# Antibody changes against a Carnobacterium transcriptional regulator

The target is a helix-turn-helix transcriptional regulator from Carnobacterium: MIESFAEKVERRLSDKGMTNYFLAKKLGISPSYLSEILNGKKLAIEQRVKIAEYLEFKLEIADVRKPLNVKGKEVAR

The starting antibody Fv, numbered sequentially along each chain: VH: EVQLVESGGGLVQPGGSLRLSCVASGFTFSDYAMNWVRQAPGKGLEWLSYISDSGSTIYYADSVKGRFTISRDNAKNSMYLQMNSLRAEDTAVYYCVRHLGGFGSRYIYGFLKSWGQGTLVTVSS VL: DIVMTQSPLSLPVTPGEPASISCRSSQSLLELFFNLLDWYLQKPGQSPQLLIYLASIRASGVPDRFSGSGSGTDFTLKISRVEAEDVGVYYCMQGKLPYTFGQGTRLEIK

The two are predicted to dock like this:
Amino acid sequence: MIESFAEKVERRLSDKGMTNYFLAKKLGISPSYLSEILNGKKLAIEQRVKIAEYLEFKLEIADVRKPLNVKGKEVAR
Amino acid sequence: EVQLVESGGGLVQPGGSLRLSCVASGFTFSDYAMNWVRQAPGKGLEWLSYISDSGSTIYYADSVKGRFTISRDNAKNSMYLQMNSLRAEDTAVYYCVRHLGGFGSRYIYGFLKSWGQGTLVTVSS
Amino acid sequence: DIVMTQSPLSLPVTPGEPASISCRSSQSLLELFFNLLDWYLQKPGQSPQLLIYLASIRASGVPDRFSGSGSGTDFTLKISRVEAEDVGVYYCMQGKLPYTFGQGTRLEIK
């Protein structure tokens, strides 16, 4: 089963006993912006890199590409 | 706390062999690729070898290819460097280094974040 | 192999003043969205530690007086106000296969 970026983040936060709010504070971003990154509304490639480095997990190319819709077209944001 | 402890360094004659070990703790060893990096006395850093988390993917620098063999035993949280046909220019401190991220076209980044204290190998007559 | 060239090789600095270290690669380090260029510091008697990755991103726990910039083949590490604890040898490393380091820049307090 391929783990999404958000699933990697959620697993690592659970392992470390951290909340999304705490992570947002450590990254210097708002909790709402972090939520948008995790639910796919914002791609925010540099922030995904910082999240992965902080939480110490592998960041794959699939984690920083825009998702495709059911017809194979790129989904904005 | 991430800890990497190298051992097995020492004095060896040219043409000899030595096996270095690195024992890891403070993280899930089997989730991370590992590297060996060396530093000759008074000199800069030289990357030597990479081994993936499972051990299935291995790379070597040209300077050691054919003479050194990297391996790992995930059940023992350990990585090894078998060094054969040693030369005077192999004299260096050898570092065990945890790779963060991935190596190759699948991954966005890969770099050398956690380093051990090093073990000295001296190749001299 | 990609050759990494640092300058200067020796950098005496008065505490509180800025410092700048240059790193040049023999080939472009741009891969997709990122320049695969990292900076490491080796303090006296210590193992190297990561400072900057992907040319410009500070590693977790690194003070904000350290910054990285550059693209393609030309990269710069800057320290806005040098402190005594910043003494050591700075290395750039390129992240394409096989990894290679610059020669190092020794930062000293004068």

All structures and binding effects here are predicted by computer rather than measured in a laboratory.

## VH I108->V

What does shortening VH I108 in CDR-H3 to valine do? The mutant is predicted to bind more tightly and becomes the baseline. Like isoleucine, valine makes a backbone hydrogen bond with target L59 and nestles against target L59, I61 and V64. VL F34 trades target V49 for I61 and V64, so the smaller side chain may let its neighbors settle differently.

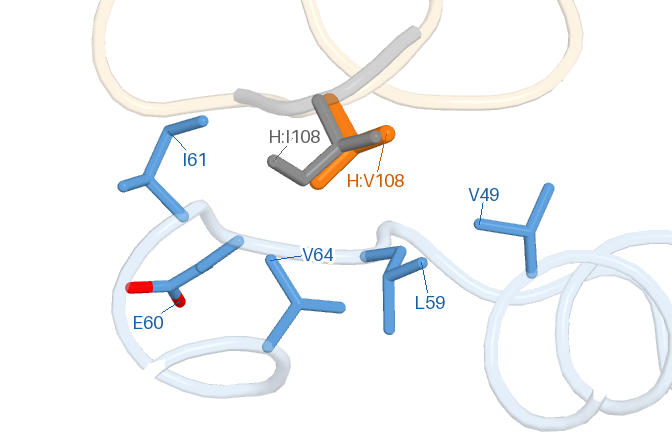
VH I108->V near target L59, I61 and V64, with the old side chain gray, the new one orange and target residues blue. The close-ups each come from a single predicted structure, whose polar contacts are dashed; the text counts only contacts that most of the models share.

## VH G102->W

How does tryptophan fare in place of VH G102 in CDR-H3? It brings a large predicted loss. Glycine only grazes target K58, whereas tryptophan presses on target L59 and makes a backbone hydrogen bond with target E60. However, the antibody shifts and VH R106 loses its salt bridge to that glutamate, suggesting that the original pose cannot accommodate the ring.

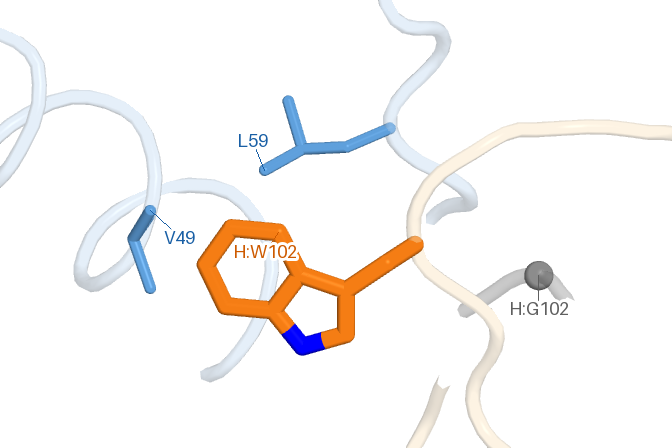
VH G102->W near target V49 and L59, with the old binder overlaid on the new pose.

## VH Y32->R

What happens when VH Y32 in CDR-H1 becomes arginine? The change is computed to be strongly unfavorable. Tyrosine lies against target E56 and hydrogen-bonds to its backbone and to target R12. Arginine hardly reaches E56 despite their opposite charges, and its charge may be unwelcome near R12.

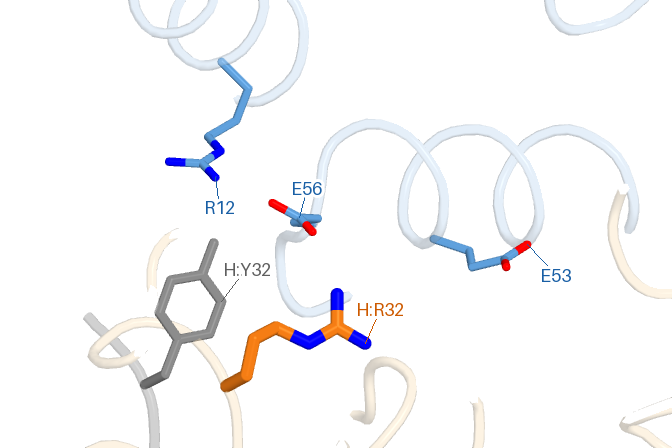
VH Y32->R near target R12, E53 and E56.

## VH D31->S and VH R106->A

What follows from pairing VH D31->S in CDR-H1 with VH R106->A in CDR-H3? This mutant is predicted to bind much more weakly. VH D31 gives up only a glancing contact with target K58. VH R106 loses its packing and salt bridge with target E60, plus its backbone hydrogen bond with target I61. That looks costlier, though the pair cannot separate the two effects.

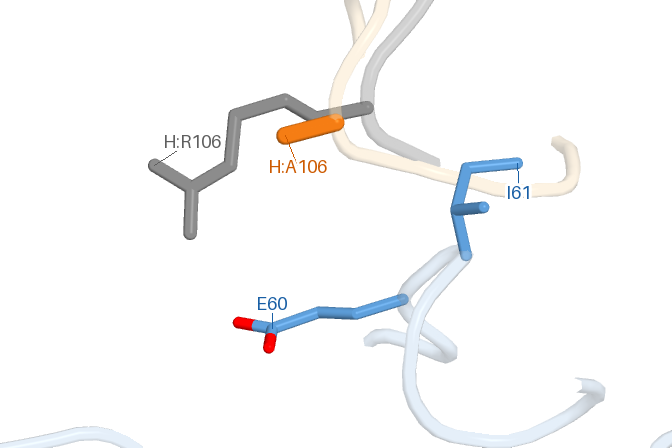
VH R106->A near target E60 and I61.

## VH V108->S and VH Y109->S

What do serines at VH 108 and 109 in CDR-H3 do? The result is a large predicted loss, and the antibody can no longer be placed reliably. In the baseline, these residues together cover target V49, A52, E53, L59, I61 and V64 and hydrogen-bond to the target backbone. Small polar side chains probably cannot bury this mostly hydrophobic surface.

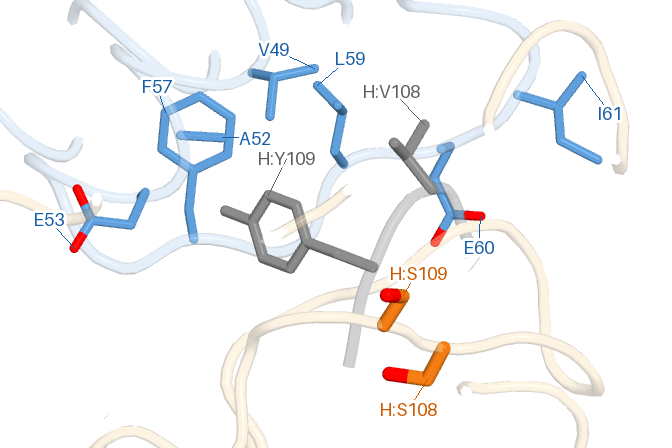
VH V108->S and VH Y109->S near target V49, A52, L59 and I61.

## VH Y32->W and VH S105->L

How does VH Y32->W fare alongside VH S105->L in CDR-H3? The pair is computed to be unfavorable. Tryptophan spreads over target E56, F57 and K58 but lacks the tyrosine's hydrogen bonds, while leucine, like serine, only brushes target I61. VH V108 loses target V64 and VH Y109 loses target A52, so added bulk may disturb the central packing.

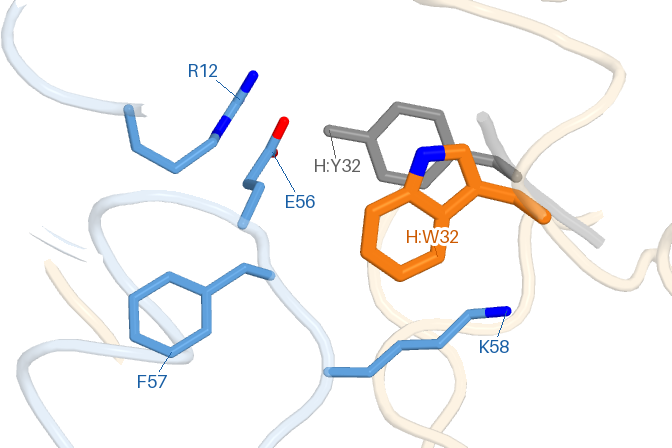
VH Y32->W near target R12, E56, F57 and K58.

## VL S60->Y

What does tyrosine do in place of VL S60 in CDR-L2? It gives a predicted gain and joins the baseline. Serine's side-chain hydrogen bond to target E53 goes, but the backbone bond stays, and VL Y53 now bonds to that glutamate. The new ring rests on target K26 and Y54, plausibly burying helix surface that serine leaves exposed.

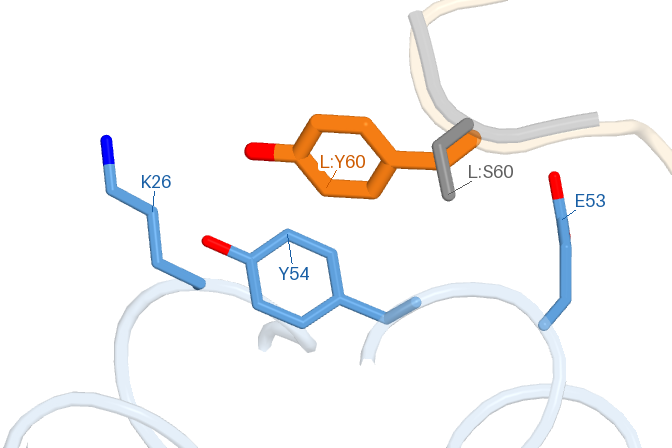
VL S60->Y near target K26, E53 and Y54.

## VL Y60->F

What if VL Y60 becomes phenylalanine? Predicted binding is essentially unchanged, and the baseline keeps tyrosine. Phenylalanine also lies against target K26 and Y54 and retains the backbone hydrogen bond to target E53. The hydroxyl therefore seems to contribute little.

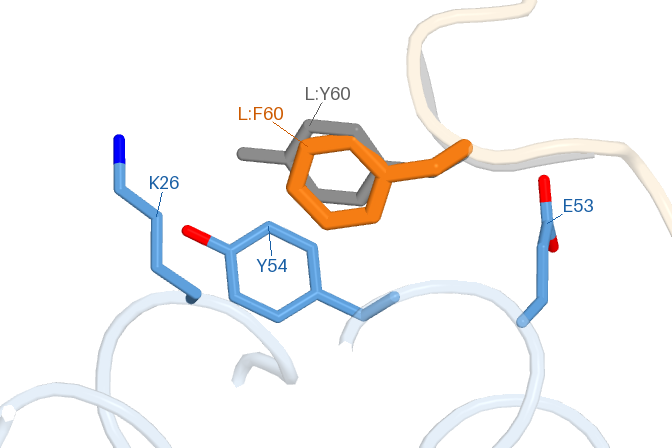
VL Y60->F near target K26, E53 and Y54.

## VH R106->A

How does VH R106->A fare alone? The mutant is predicted to bind more weakly. Alanine keeps the backbone hydrogen bond with target I61 this time, but neither packs against target E60 nor pairs with its charge. The arginine side chain thus appears useful in itself. The earlier double mutant loses more, but its baseline differs, so the gap cannot be assigned to VH D31->S.

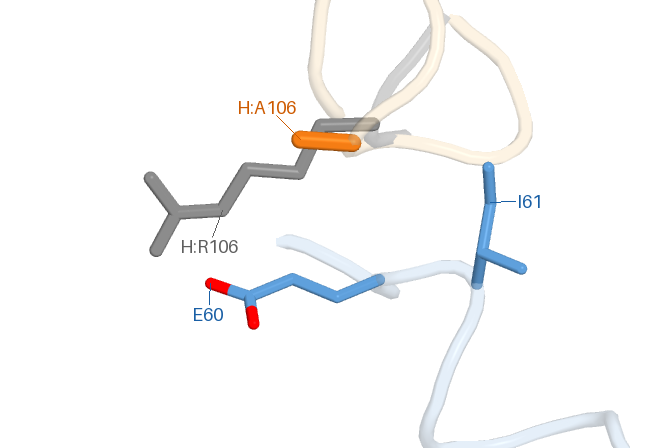
VH R106->A near target E60 and I61.

## VL Y60->N

What does asparagine do at VL 60? It produces a predicted loss. The backbone hydrogen bond to target E53 and contact with target Y54 survive, but target K26 is out of reach. Taken with serine and phenylalanine, this suggests that the position benefits from a broad aromatic face.

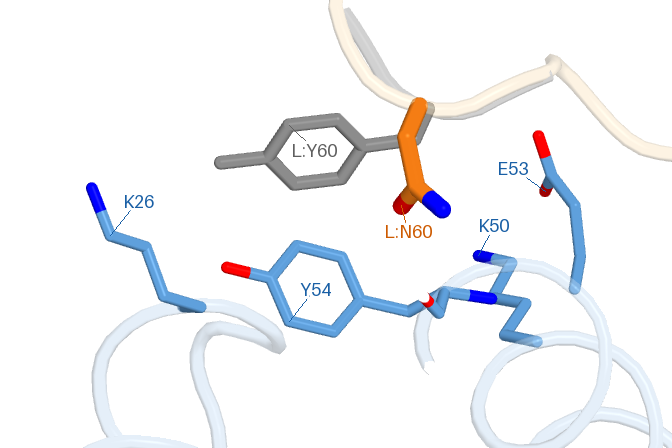
VL Y60->N near target K26, E53 and Y54.

## VH D31->E and VH R106->H

What comes of combining VH D31->E with VH R106->H? The pair is computed to be about neutral and is not kept. Histidine retains the backbone hydrogen bond with target I61 but loses the packing and salt bridge with target E60. Glutamate, longer than aspartate, reaches target R12 to form a new salt bridge. These effects may offset each other, or histidine may simply be an adequate substitute.

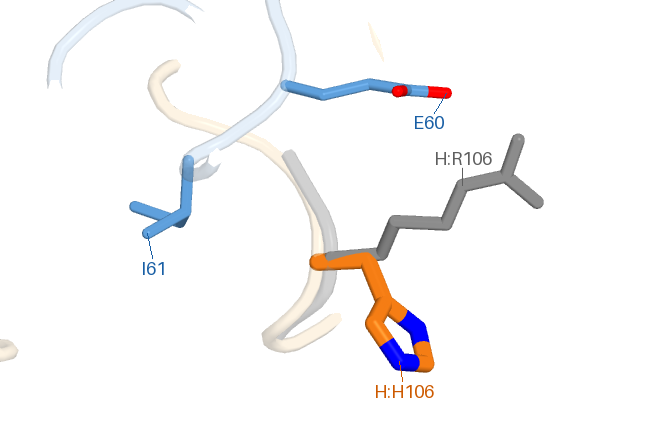
VH R106->H near target E60 and I61.

## VH Y32->F and VH Y109->F

What happens when VH Y32 and VH Y109 both become phenylalanine? The mutant is computed to be favorable, and both changes enter the baseline. The rings lose their hydrogen bonds to the backbone of target E56 and E53, respectively. VH F32 still leans on E56, while VH F109 keeps target V49 and L59 and adds packing on target A52 and E53. Close nonpolar contact may be worth more here than the hydroxyls, though neither change is tested alone.

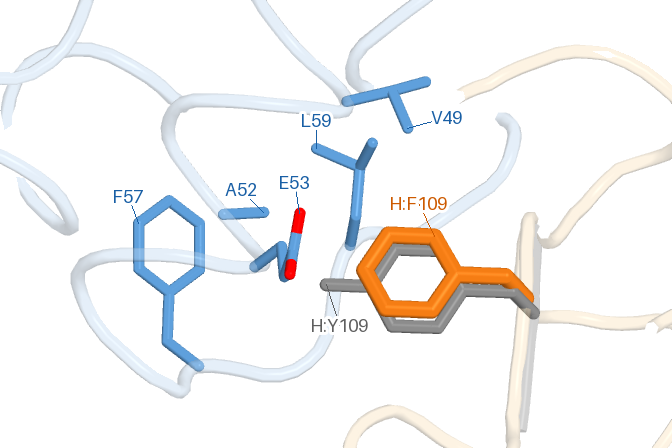
VH Y109->F near target V49, A52, E53 and L59.

## VH D31->E and VH T57->S

How does VH D31->E fare with VH T57->S in CDR-H2? There is no clear predicted gain or loss, so the baseline stands. Aspartate has no lasting target contact, whereas glutamate again pairs with target R12. Neither residue at VH 57 engages the target. The salt bridge may barely repay the cost of stripping water from its charges.

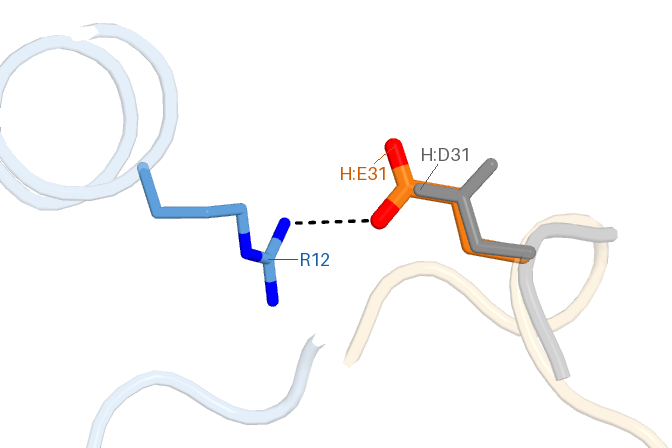
VH D31->E near target R12.

## VH K113->Y

What does replacing VH K113 in CDR-H3 with tyrosine do? The mutant is predicted to bind about as tightly as the baseline and is set aside. Lysine's salt bridge to target E53 gives way to a hydrogen bond and ring packing, and VH L100 also meets that glutamate. The two arrangements seem roughly equivalent.

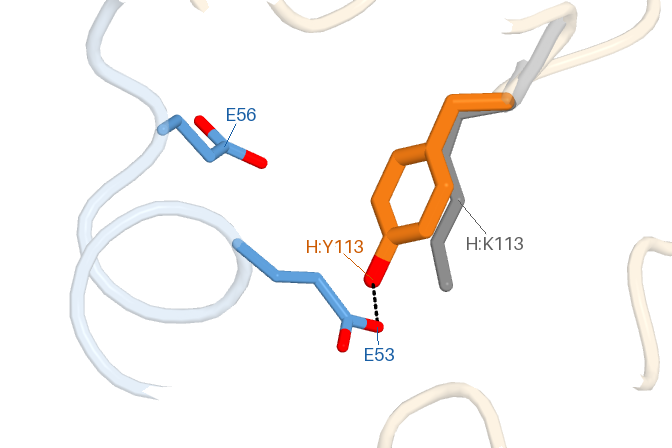
VH K113->Y near target E53 and E56.

## VH S54->D and VH K113->Y

What if VH K113->Y comes with VH S54->D in CDR-H2? This too is computed to be neutral, leaving the baseline intact. Tyrosine again replaces the salt bridge to target E53 with packing and a hydrogen bond. Neither serine nor aspartate at VH 54 holds a target contact, which likely explains why the extra charge matters little.

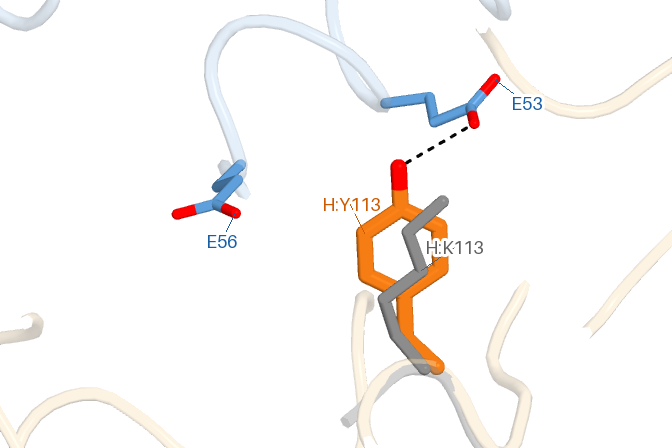
VH K113->Y near target E53 and E56.

## VH D31->E and VL L54->I

How does VH D31->E combine with VL L54->I in CDR-L2? Predicted binding stays about level, and neither change is adopted. Glutamate once more bridges to target R12, and isoleucine touches target V49 as leucine does. VH F111 gains target E53, while VH L100 loses target E56 and VH V108 loses target L59 and V64. The contacts do not reveal why this balances out.

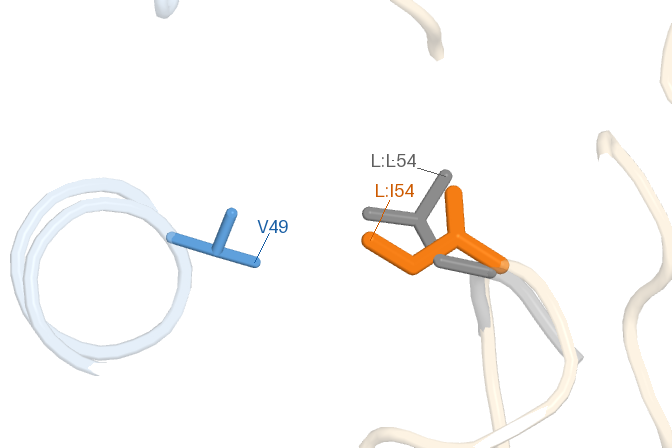
VL L54->I near target V49.

## The best design

The best design carries VH Y32->F, VH I108->V, VH Y109->F and VL S60->Y. It has a confidently modelled interface and is predicted to bind much more tightly than the starting antibody.

Its sequence is: VH: EVQLVESGGGLVQPGGSLRLSCVASGFTFSDFAMNWVRQAPGKGLEWLSYISDSGSTIYYADSVKGRFTISRDNAKNSMYLQMNSLRAEDTAVYYCVRHLGGFGSRYVFGFLKSWGQGTLVTVSS VL: DIVMTQSPLSLPVTPGEPASISCRSSQSLLELFFNLLDWYLQKPGQSPQLLIYLASIRAYGVPDRFSGSGSGTDFTLKISRVEAEDVGVYYCMQGKLPYTFGQGTRLEIK

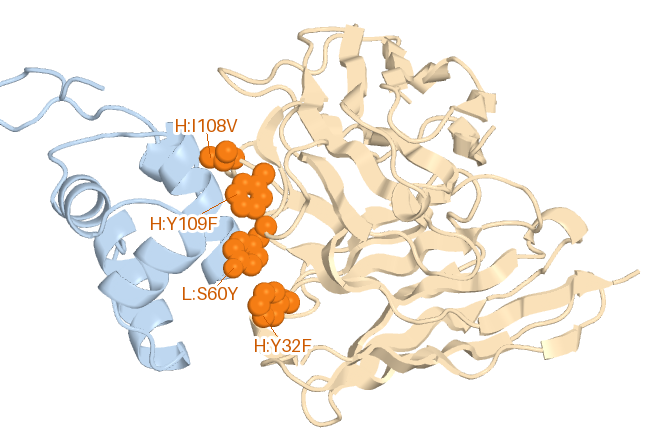
The whole complex, with the target pale blue, the binder pale orange and side chains that differ from the start as orange spheres.

## What this target wants from a binder

The predictions favor hydrophobic coverage of target V49, A52, L59, I61 and V64. Compact valine at VH 108 and an aromatic ring at VH 109 supply it, helped by VL F34, Y53, L54 and I57. They also favor tyrosine or phenylalanine at VL 60, against target Y54, and a ring of that size at VH 32, against target E56.

Around this core, the model pairs VH R106 with target E60, VH R98 with target E56, VH K113 with target E53 and VH D53 with target K58. Backbone hydrogen bonds from VH 106 and 108 secure CDR-H3. Not every charge is required: tyrosine serves at VH 113, and histidine at VH 106 is tolerated alongside VH D31->E. A salt bridge to target R12 brings no clear predicted benefit in any pairing tried.

The predictions argue against tryptophan at VH 102, arginine at VH 32, alanine at VH 106 and small polar residues at VL 60. They also disfavor paired serines at VH 108 and 109, and tryptophan at VH 32 combined with leucine at VH 105.